Designing a minibinder against a Rieske domain-containing protein

The surface covered by the binder combines strands and loops, offering exposed backbone, hydrophobic side chains and several acidic groups. It belongs to a Rieske domain-containing protein from a Betaproteobacteria bacterium, and the binder is a helical chain of 76 residues. None of these binders has been made or tested; structures and outcomes alike are computed.

Target sequence: MARIDVTEAVQSLGAGESRALAAGGEEIALCRGDSGVFAVADLCTHAHARLTDGFVLGDLIECPLHQAQYRLDTGELVEGPECPALRTFPLIEQGGRWFVET

Starting binder: VSALFRAFPRSDYTRADYERLARRYRELLEILRTRPLSPRRRRKLREYLEDMLDQISIARFLRRRERLARRRRRAA

Modelled complex:
């Protein structure tokens, strides 16, 4: 399990924003929702559209292709065509810095 | 054409997909009209809505092609 410093990426996110990054061989969407910041897979499980091209509203991220809506905290699908949950990645704040675990 | 169109699997767009897209478009348009959003988020939502309209147009085109193909098969 790799632990990667993503502090600058997290600090650059405004409310309701998302940013793509590659870390530990994973394509990750960092998202700032209403409840905090989250790391989820950037590829939608339905058709592999990029979720960072979608829209964050509340604590959900919406895929731009079929409007699947996933919870940022669990990756669970809450609306849209039936498809698997998103993979989530632990995002840990420690000593003023942020780390994603892959 | 936007990045959204290039990723869209045009051949698998169903009536249910169209109806979901159209409903969500109206919901997000209401959010754009009524909610306080930062200029950056307002711009992104507007671009997202424009991409959704393009998807709707593609879906209508594909459904029309399918209806015409069915008519030819029945007429033959």
């Amino acid at each position: 399990m790799a632990r990667i410093d993503v502090t600058e990426a997290v600090q650059s996110l405004g409310a309701g924003e998302s940013r793509a990054l590659a870390a530990g061989g994973e394509e990750i969407a960092l998202c700032r929702g209403d409840s905090g910041v989250f790391a989820v897979a950037d590829l939608c499980t339905h058709a592999h559209a990029r979720l960072t091209d979608g829209f964050v509203l509340g604590d959900l991220i919406e895929c731009p292709l079929h409007q699947a809506q996933y919870r940022l905290d669990t990756g669970e699908l809450v609306e849209g065509p039936e498809c698997p949950a998103l993979r989530t990645f632990p995002l840990i704040e420690q000593g003023g810095r942020w780390f994603v675990e892959t | 054409v936007s990045a959204l169109f290039r990723a869209f699997p045009r051949s698998d767009y169903t009536r249910a997909d169209y109806e979901r897209l159209a409903r969500r478009y109206r919901e997000l348009l209401e959010i754009l009209r009524t909610r306080p959003l930062s200029p950056r988020r307002r711009r992104k939502l507007r671009e997202y809505l424009e991409d959704m309209l393009d998807q709707i147009s593609i879906a209508r085109f594909l459904r029309r092609r399918e209806r015409l193909a069915r008519r030819r098969r029945r007429a033959a």

Initially, the binder's first helix meets target P64 and L65, its second lies along target E62, Q67 and E79 to P81, and its third crosses target F55. Replacements always refer to the binder. Each candidate is built on the current lead, the best design so far, and compared with it.

1. R24Y+R40E is predicted to be highly detrimental to binding. In the lead, binder R24 and R40 form salt bridges with target E62 and E17, respectively. The variant cannot be placed reliably. Removing positive charge opposite these acids is a plausible cause, though the replacements cannot be judged separately.

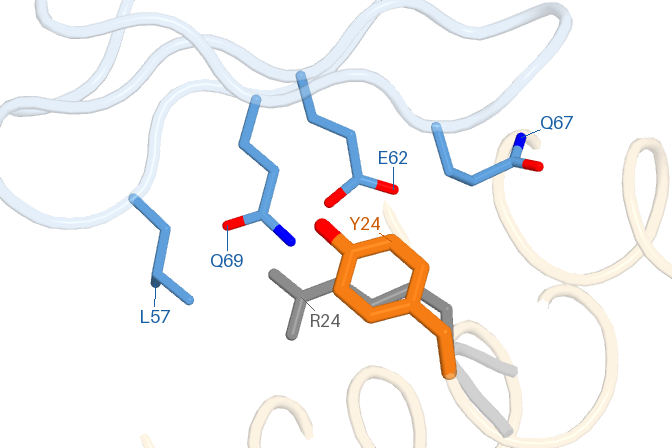
R24Y overlaid on the earlier pose near target E62 and Q67, with the old side chain gray, the new one orange and target residues blue. Here and below, any dashes link polar atoms that lie close in one sampled model; the text follows the consensus of the predictions, so the two can differ.

2. In simulations of the complex, A7N+R20E binds far less favorably than the current lead. Binder A7 has no stable contact, whereas R20 hydrogen-bonds to the backbone of target H66 and rests on G80 and P81. No dependable pose emerges. Glutamate may be repelled by nearby target E79, but A7N could also contribute.

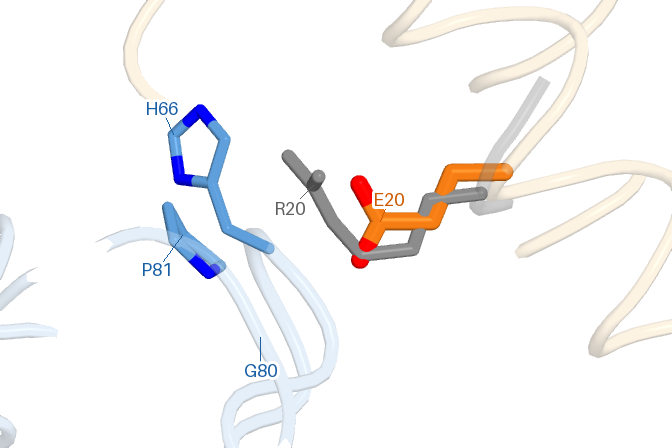
R20E overlaid on the earlier pose beside target H66, G80 and P81.

3. K44R likely makes the binder neither tighter nor looser. This third-helix side chain still lies against target F55 and bonds to the G54 backbone, while exchanging the backbone of target T52 for that of D53. Either long, positive donor seems suitable, and the lead keeps lysine.

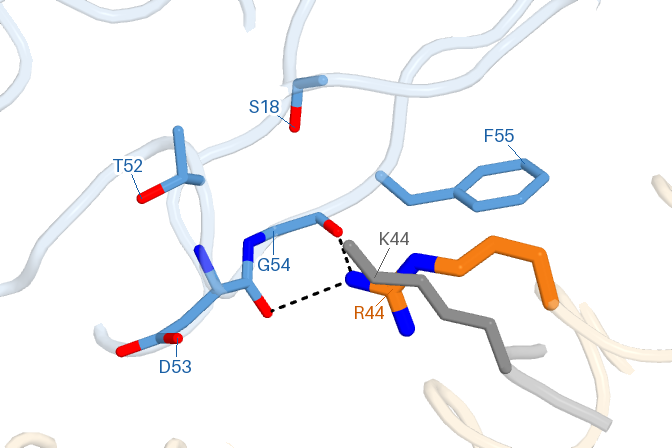
K44R beside target T52, D53, G54 and F55.

4. When you put L45V into the binder, predicted affinity falls. Leucine on the third helix touches target F55, and the variant's placement is uncertain. The shorter valine may fail to reach the ring, and it is also less suited to helices.

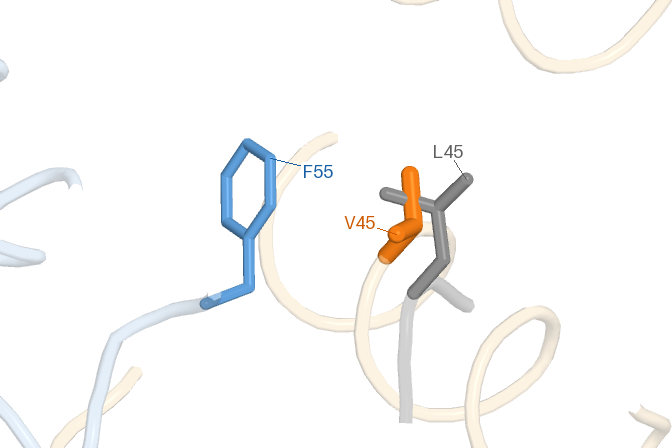
L45V beside target F55.

5. For binding, R20W+Y48K is computed to be very harmful. Binder Y48, on the third helix, lies across target G54, F55, E62 and P64, hydrogen-bonding to E62 and the C63 backbone. The variant has no trustworthy pose. Lysine probably cannot reproduce this fit, although binder R20 is lost at the same time.

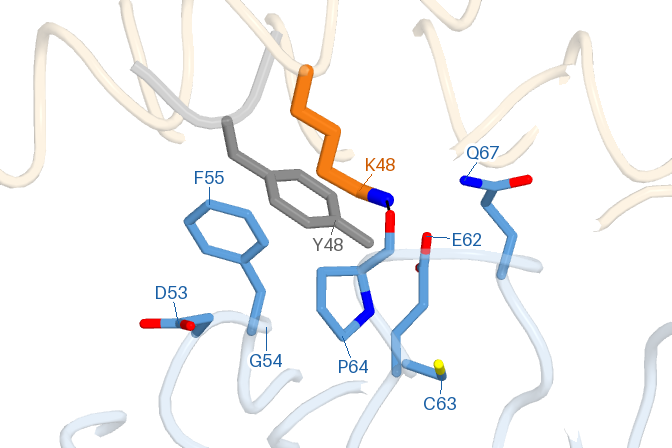
Y48K among target G54, F55, E62, C63 and P64.

6. The modelled L21E variant binds much less favorably than the current lead. Leucine on the second helix rests against target Q67; with glutamate, the complex is poorly defined. Partly burying a negative charge against an acidic surface is probably costly.

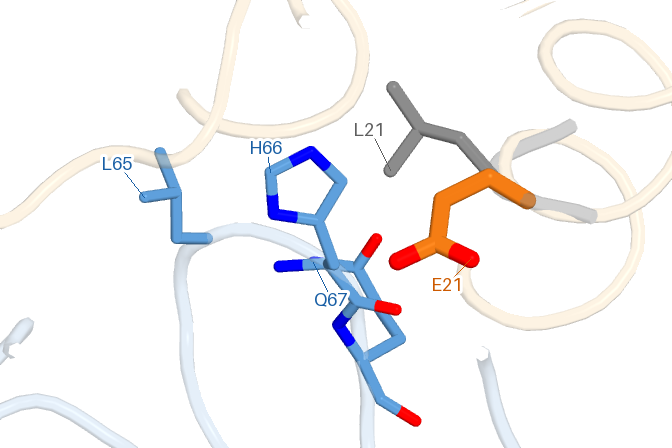
L21E overlaid on the earlier pose near target L65, H66 and Q67.

7. L4V likely leaves the binder about as tight as the current lead. This first-helix position loses its hold on target P64 and L65, while binder R41 gains a hydrogen bond to the target G16 backbone. The leucine contact appears dispensable or compensated. L4V is not carried forward.

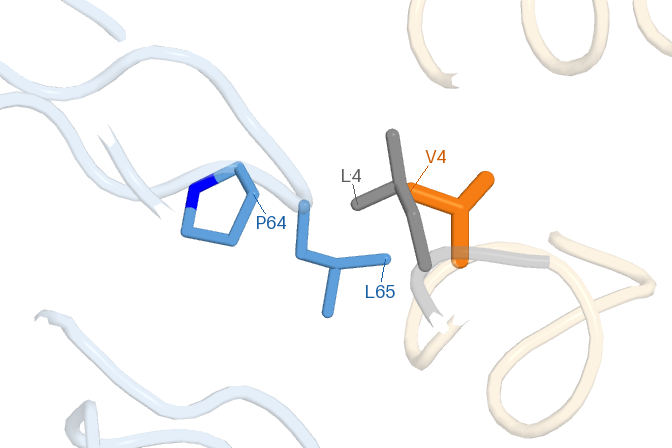
L4V near target P64 and L65.

8. With R24H+L45W, expected affinity falls sharply. The original residues pair with target E62 and touch target F55, respectively, and no convincing pose is found without them. Mostly neutral histidine may forfeit the salt bridge, tryptophan may crowd the interface, or both.

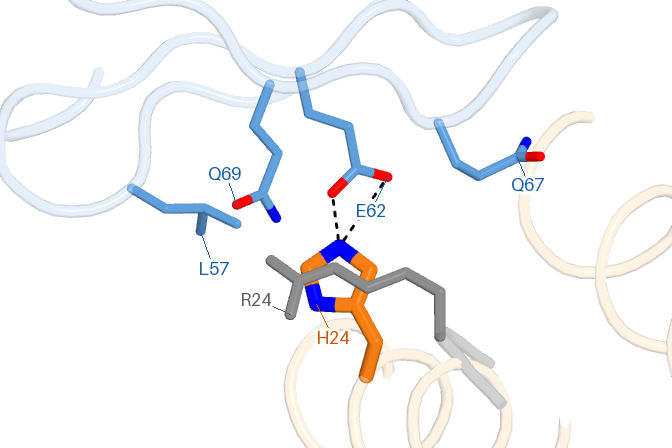
R24H near target L57, E62, Q67 and Q69.

9. R20Y+Y25F is predicted to benefit binding and becomes the current lead. On the second helix, Y20 gives up arginine's bond to target H66 but hydrogen-bonds to target Q69 and the Q67 backbone. Its ring spreads over target Q67, E79, G80 and P81. Binder R24 also gains contact with target Q69, and binder I31 with target L57. Position 25 has no stable contact before or after, so Y20 is the likelier contributor, but the pair does not isolate it.

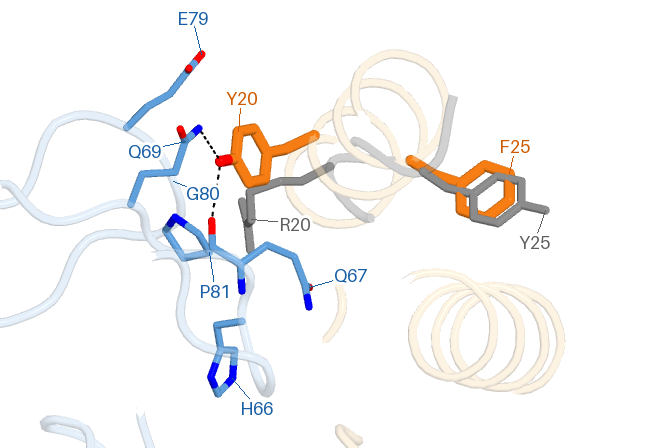
R20Y+Y25F with target Q67, Q69, E79, G80 and P81.

10. In simulations, V1N binds about as favorably as the current lead. Neither residue at the binder's amino terminus engages the target consistently, which fits the neutral result. Valine stays.

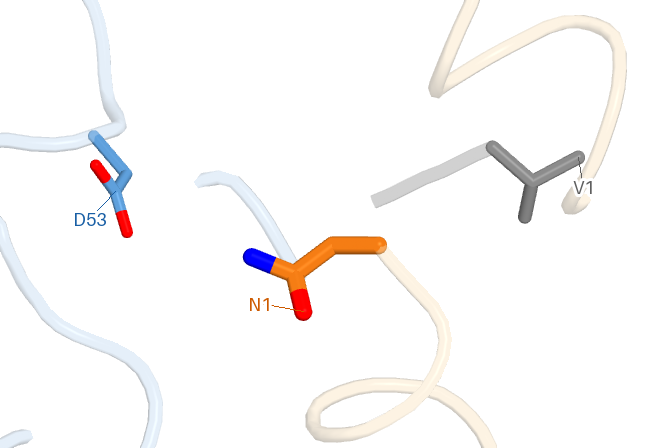
V1N near target D53, with the old binder overlaid on the new pose.

11. R41V likely makes a much looser binder. From the third helix, arginine touches target G16 and F55 and hydrogen-bonds to the G16 and V56 backbones. Valine keeps only the F55 contact. Its short, nonpolar side chain cannot bond to the strand backbone, and a new contact between binder K44 and target D53 apparently does not compensate.

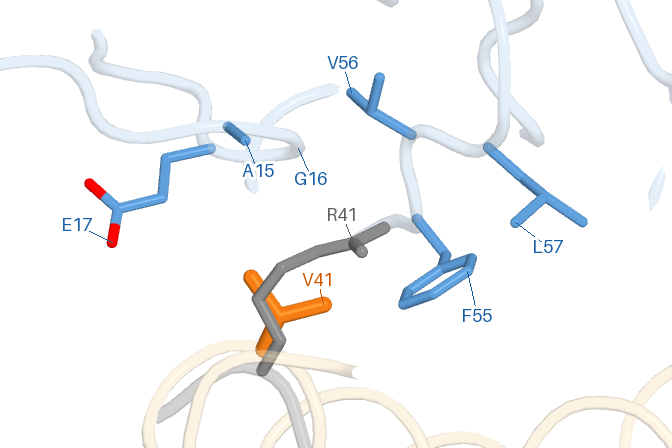
R41V beside target G16, F55 and V56.

12. When you introduce F8M, predicted affinity holds. This loop residue moves from target H48 to L65. Binder L4 and Y13 pick up target P64 and H66, respectively, while binder R24 leaves target Q69. Either hydrophobic side chain seems acceptable, and phenylalanine is retained.

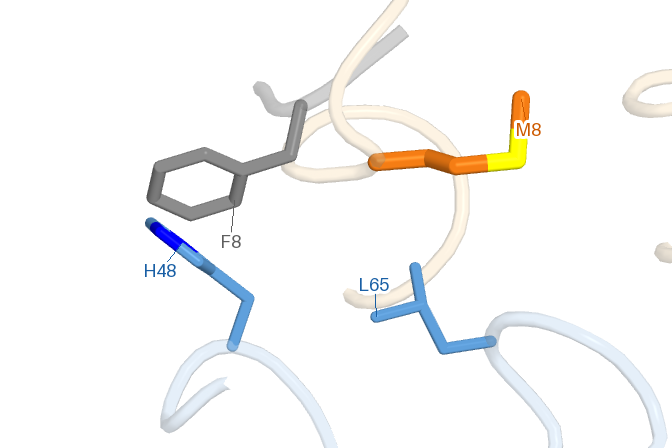
F8M near target H48 and L65.

13. Y48Q is strongly detrimental to computed binding. Glutamine still hydrogen-bonds to target E62 and touches P64, but loses target G54, F55 and the C63 backbone. The binder shifts: its R40 trades target E17 for D53, its I31 leaves target L57, and its Y13 and D17 meet target P81. A polar tip alone seems insufficient, suggesting that tyrosine's ring helps seat the binder.

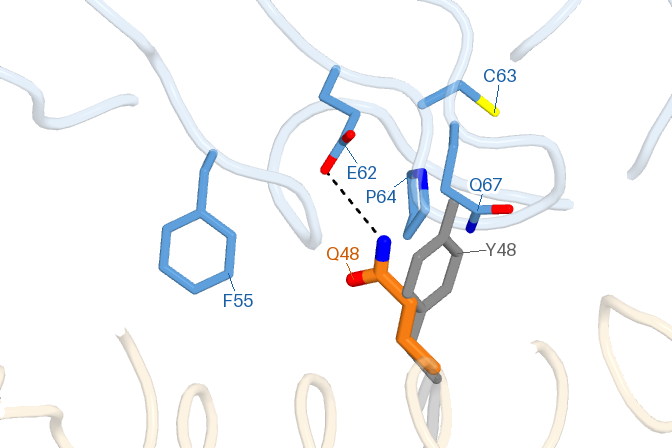
Y48Q near target F55, E62, C63 and P64, with the old binder overlaid on the new pose.

14. In the modelled complex, Y20W binds far less favorably than the current lead. Tryptophan covers the same target residues as tyrosine but loses the hydrogen bonds to target Q69 and the Q67 backbone. Binder R24 also loses target Q69. Aromatic bulk thus appears inadequate without a well-placed hydroxyl.

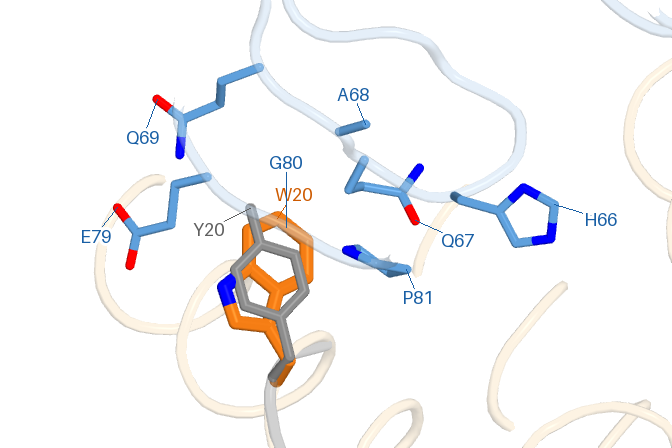
Y20W among target Q67, Q69, E79, G80 and P81.

15. R41H likely makes a tighter binder, and it joins the lead. Histidine preserves the contacts with target G16 and F55 and the bond to the V56 backbone, though not the bond to G16. Binder L28 now reaches target F55, while binder R24 leaves target Q69. Taken with R41V, this suggests that reaching G16 and bonding to V56 matter more than positive charge.

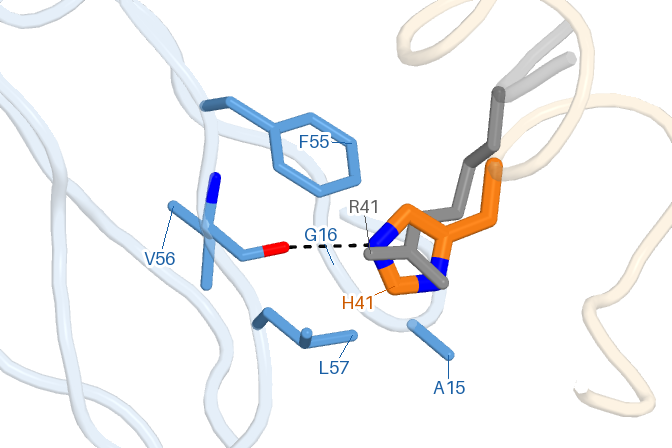
R41H beside target A15, G16, F55 and V56.

16. With S11T in the binder, predicted affinity rises, and the replacement is kept. Neither side chain at this loop position makes a lasting target contact, but binder F8 gains one with target L65. Threonine may adjust the loop's shape; direct contacts do not explain the gain.

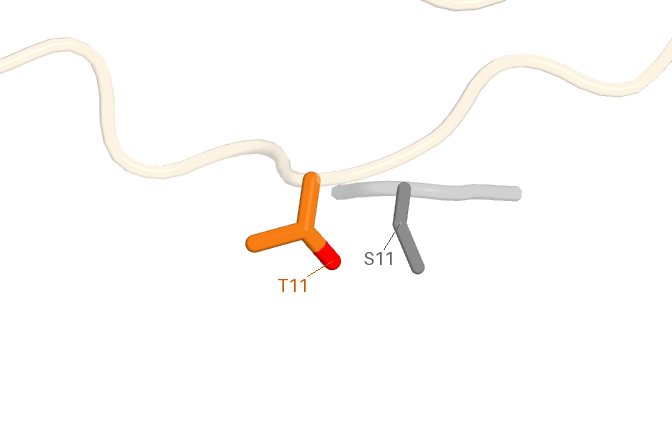
S11T, with no target residue close enough to be drawn.

17. For binding, K44R+F61E is predicted to be neutral and is not adopted. Arginine stays against target F55 and bonds to the D53 and G54 backbones instead of T52, much as in candidate 3. Binder position 61, farther along the third helix, has no persistent contact in either form.

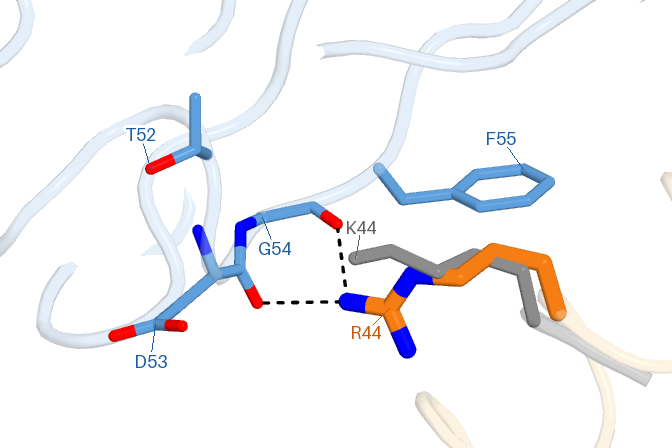
K44R with target T52, D53, G54 and F55.

18. In simulations, L28M+R35W binds much less favorably than the current lead. Binder L28, on the second helix, touches target F55, while R35 in the following loop pairs with target D34 and leans on L57. The variant's position is unresolved. A lost salt bridge or disturbed packing could be responsible.

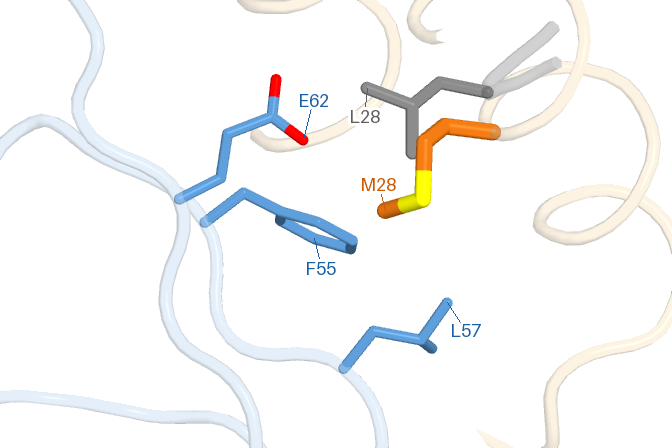
L28M overlaid on the earlier pose near target F55, L57 and E62.

19. L21I likely makes a looser binder and is set aside. Leucine sits against target Q67, whereas isoleucine only grazes H66 and Q67. Binder Q55 loses its hydrogen bond to target Q67, although binder R24 regains target Q69. Since glutamate also fares poorly here, leucine's shape seems to matter along with its hydrophobicity.

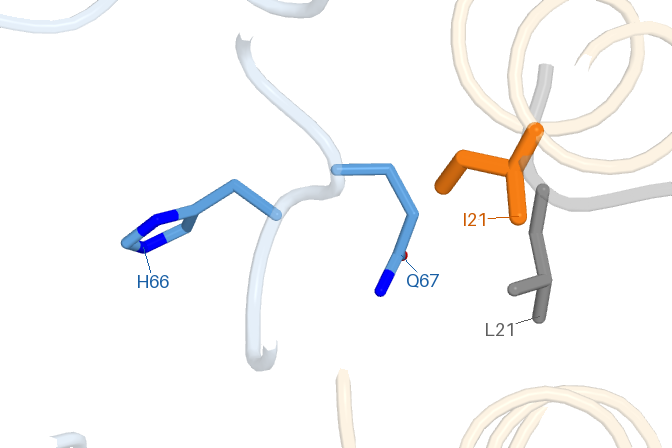
L21I beside target H66 and Q67.

The best design is candidate 16, carrying R20Y+Y25F+R41H+S11T. It is predicted to bind far better than the starting binder, with a confidently modelled interface.

Final binder: VSALFRAFPRTDYTRADYEYLARRFRELLEILRTRPLSPRHRRKLREYLEDMLDQISIARFLRRRERLARRRRRAA

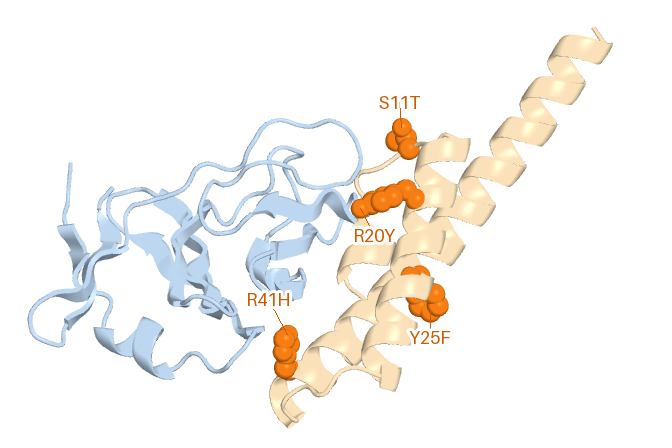
The final complex, with the target pale blue, the binder pale orange and side chains that differ from the start as orange spheres.

The predictions favor rings that both pack and hydrogen-bond: binder Y20 against target Q67, Q69 and the E79 to P81 loop, binder Y48 among target F55, E62 and P64, and binder H41 at the target V56 backbone. They favor leucine at binder positions 21 and 45, facing target Q67 and F55, and threonine at loop position 11. Binder R23, R24, R35 and R40 complement target E79, E62, D34 and E17, respectively, though no candidate isolates these salt bridges. Binder positions 1, 4, 8 and 44 tolerate the replacements tried. The models argue against shortening or reshaping the leucines at 21 and 45, placing acids opposite this acidic surface, and keeping only the packing or only the polar group at binder positions 20, 41 and 48.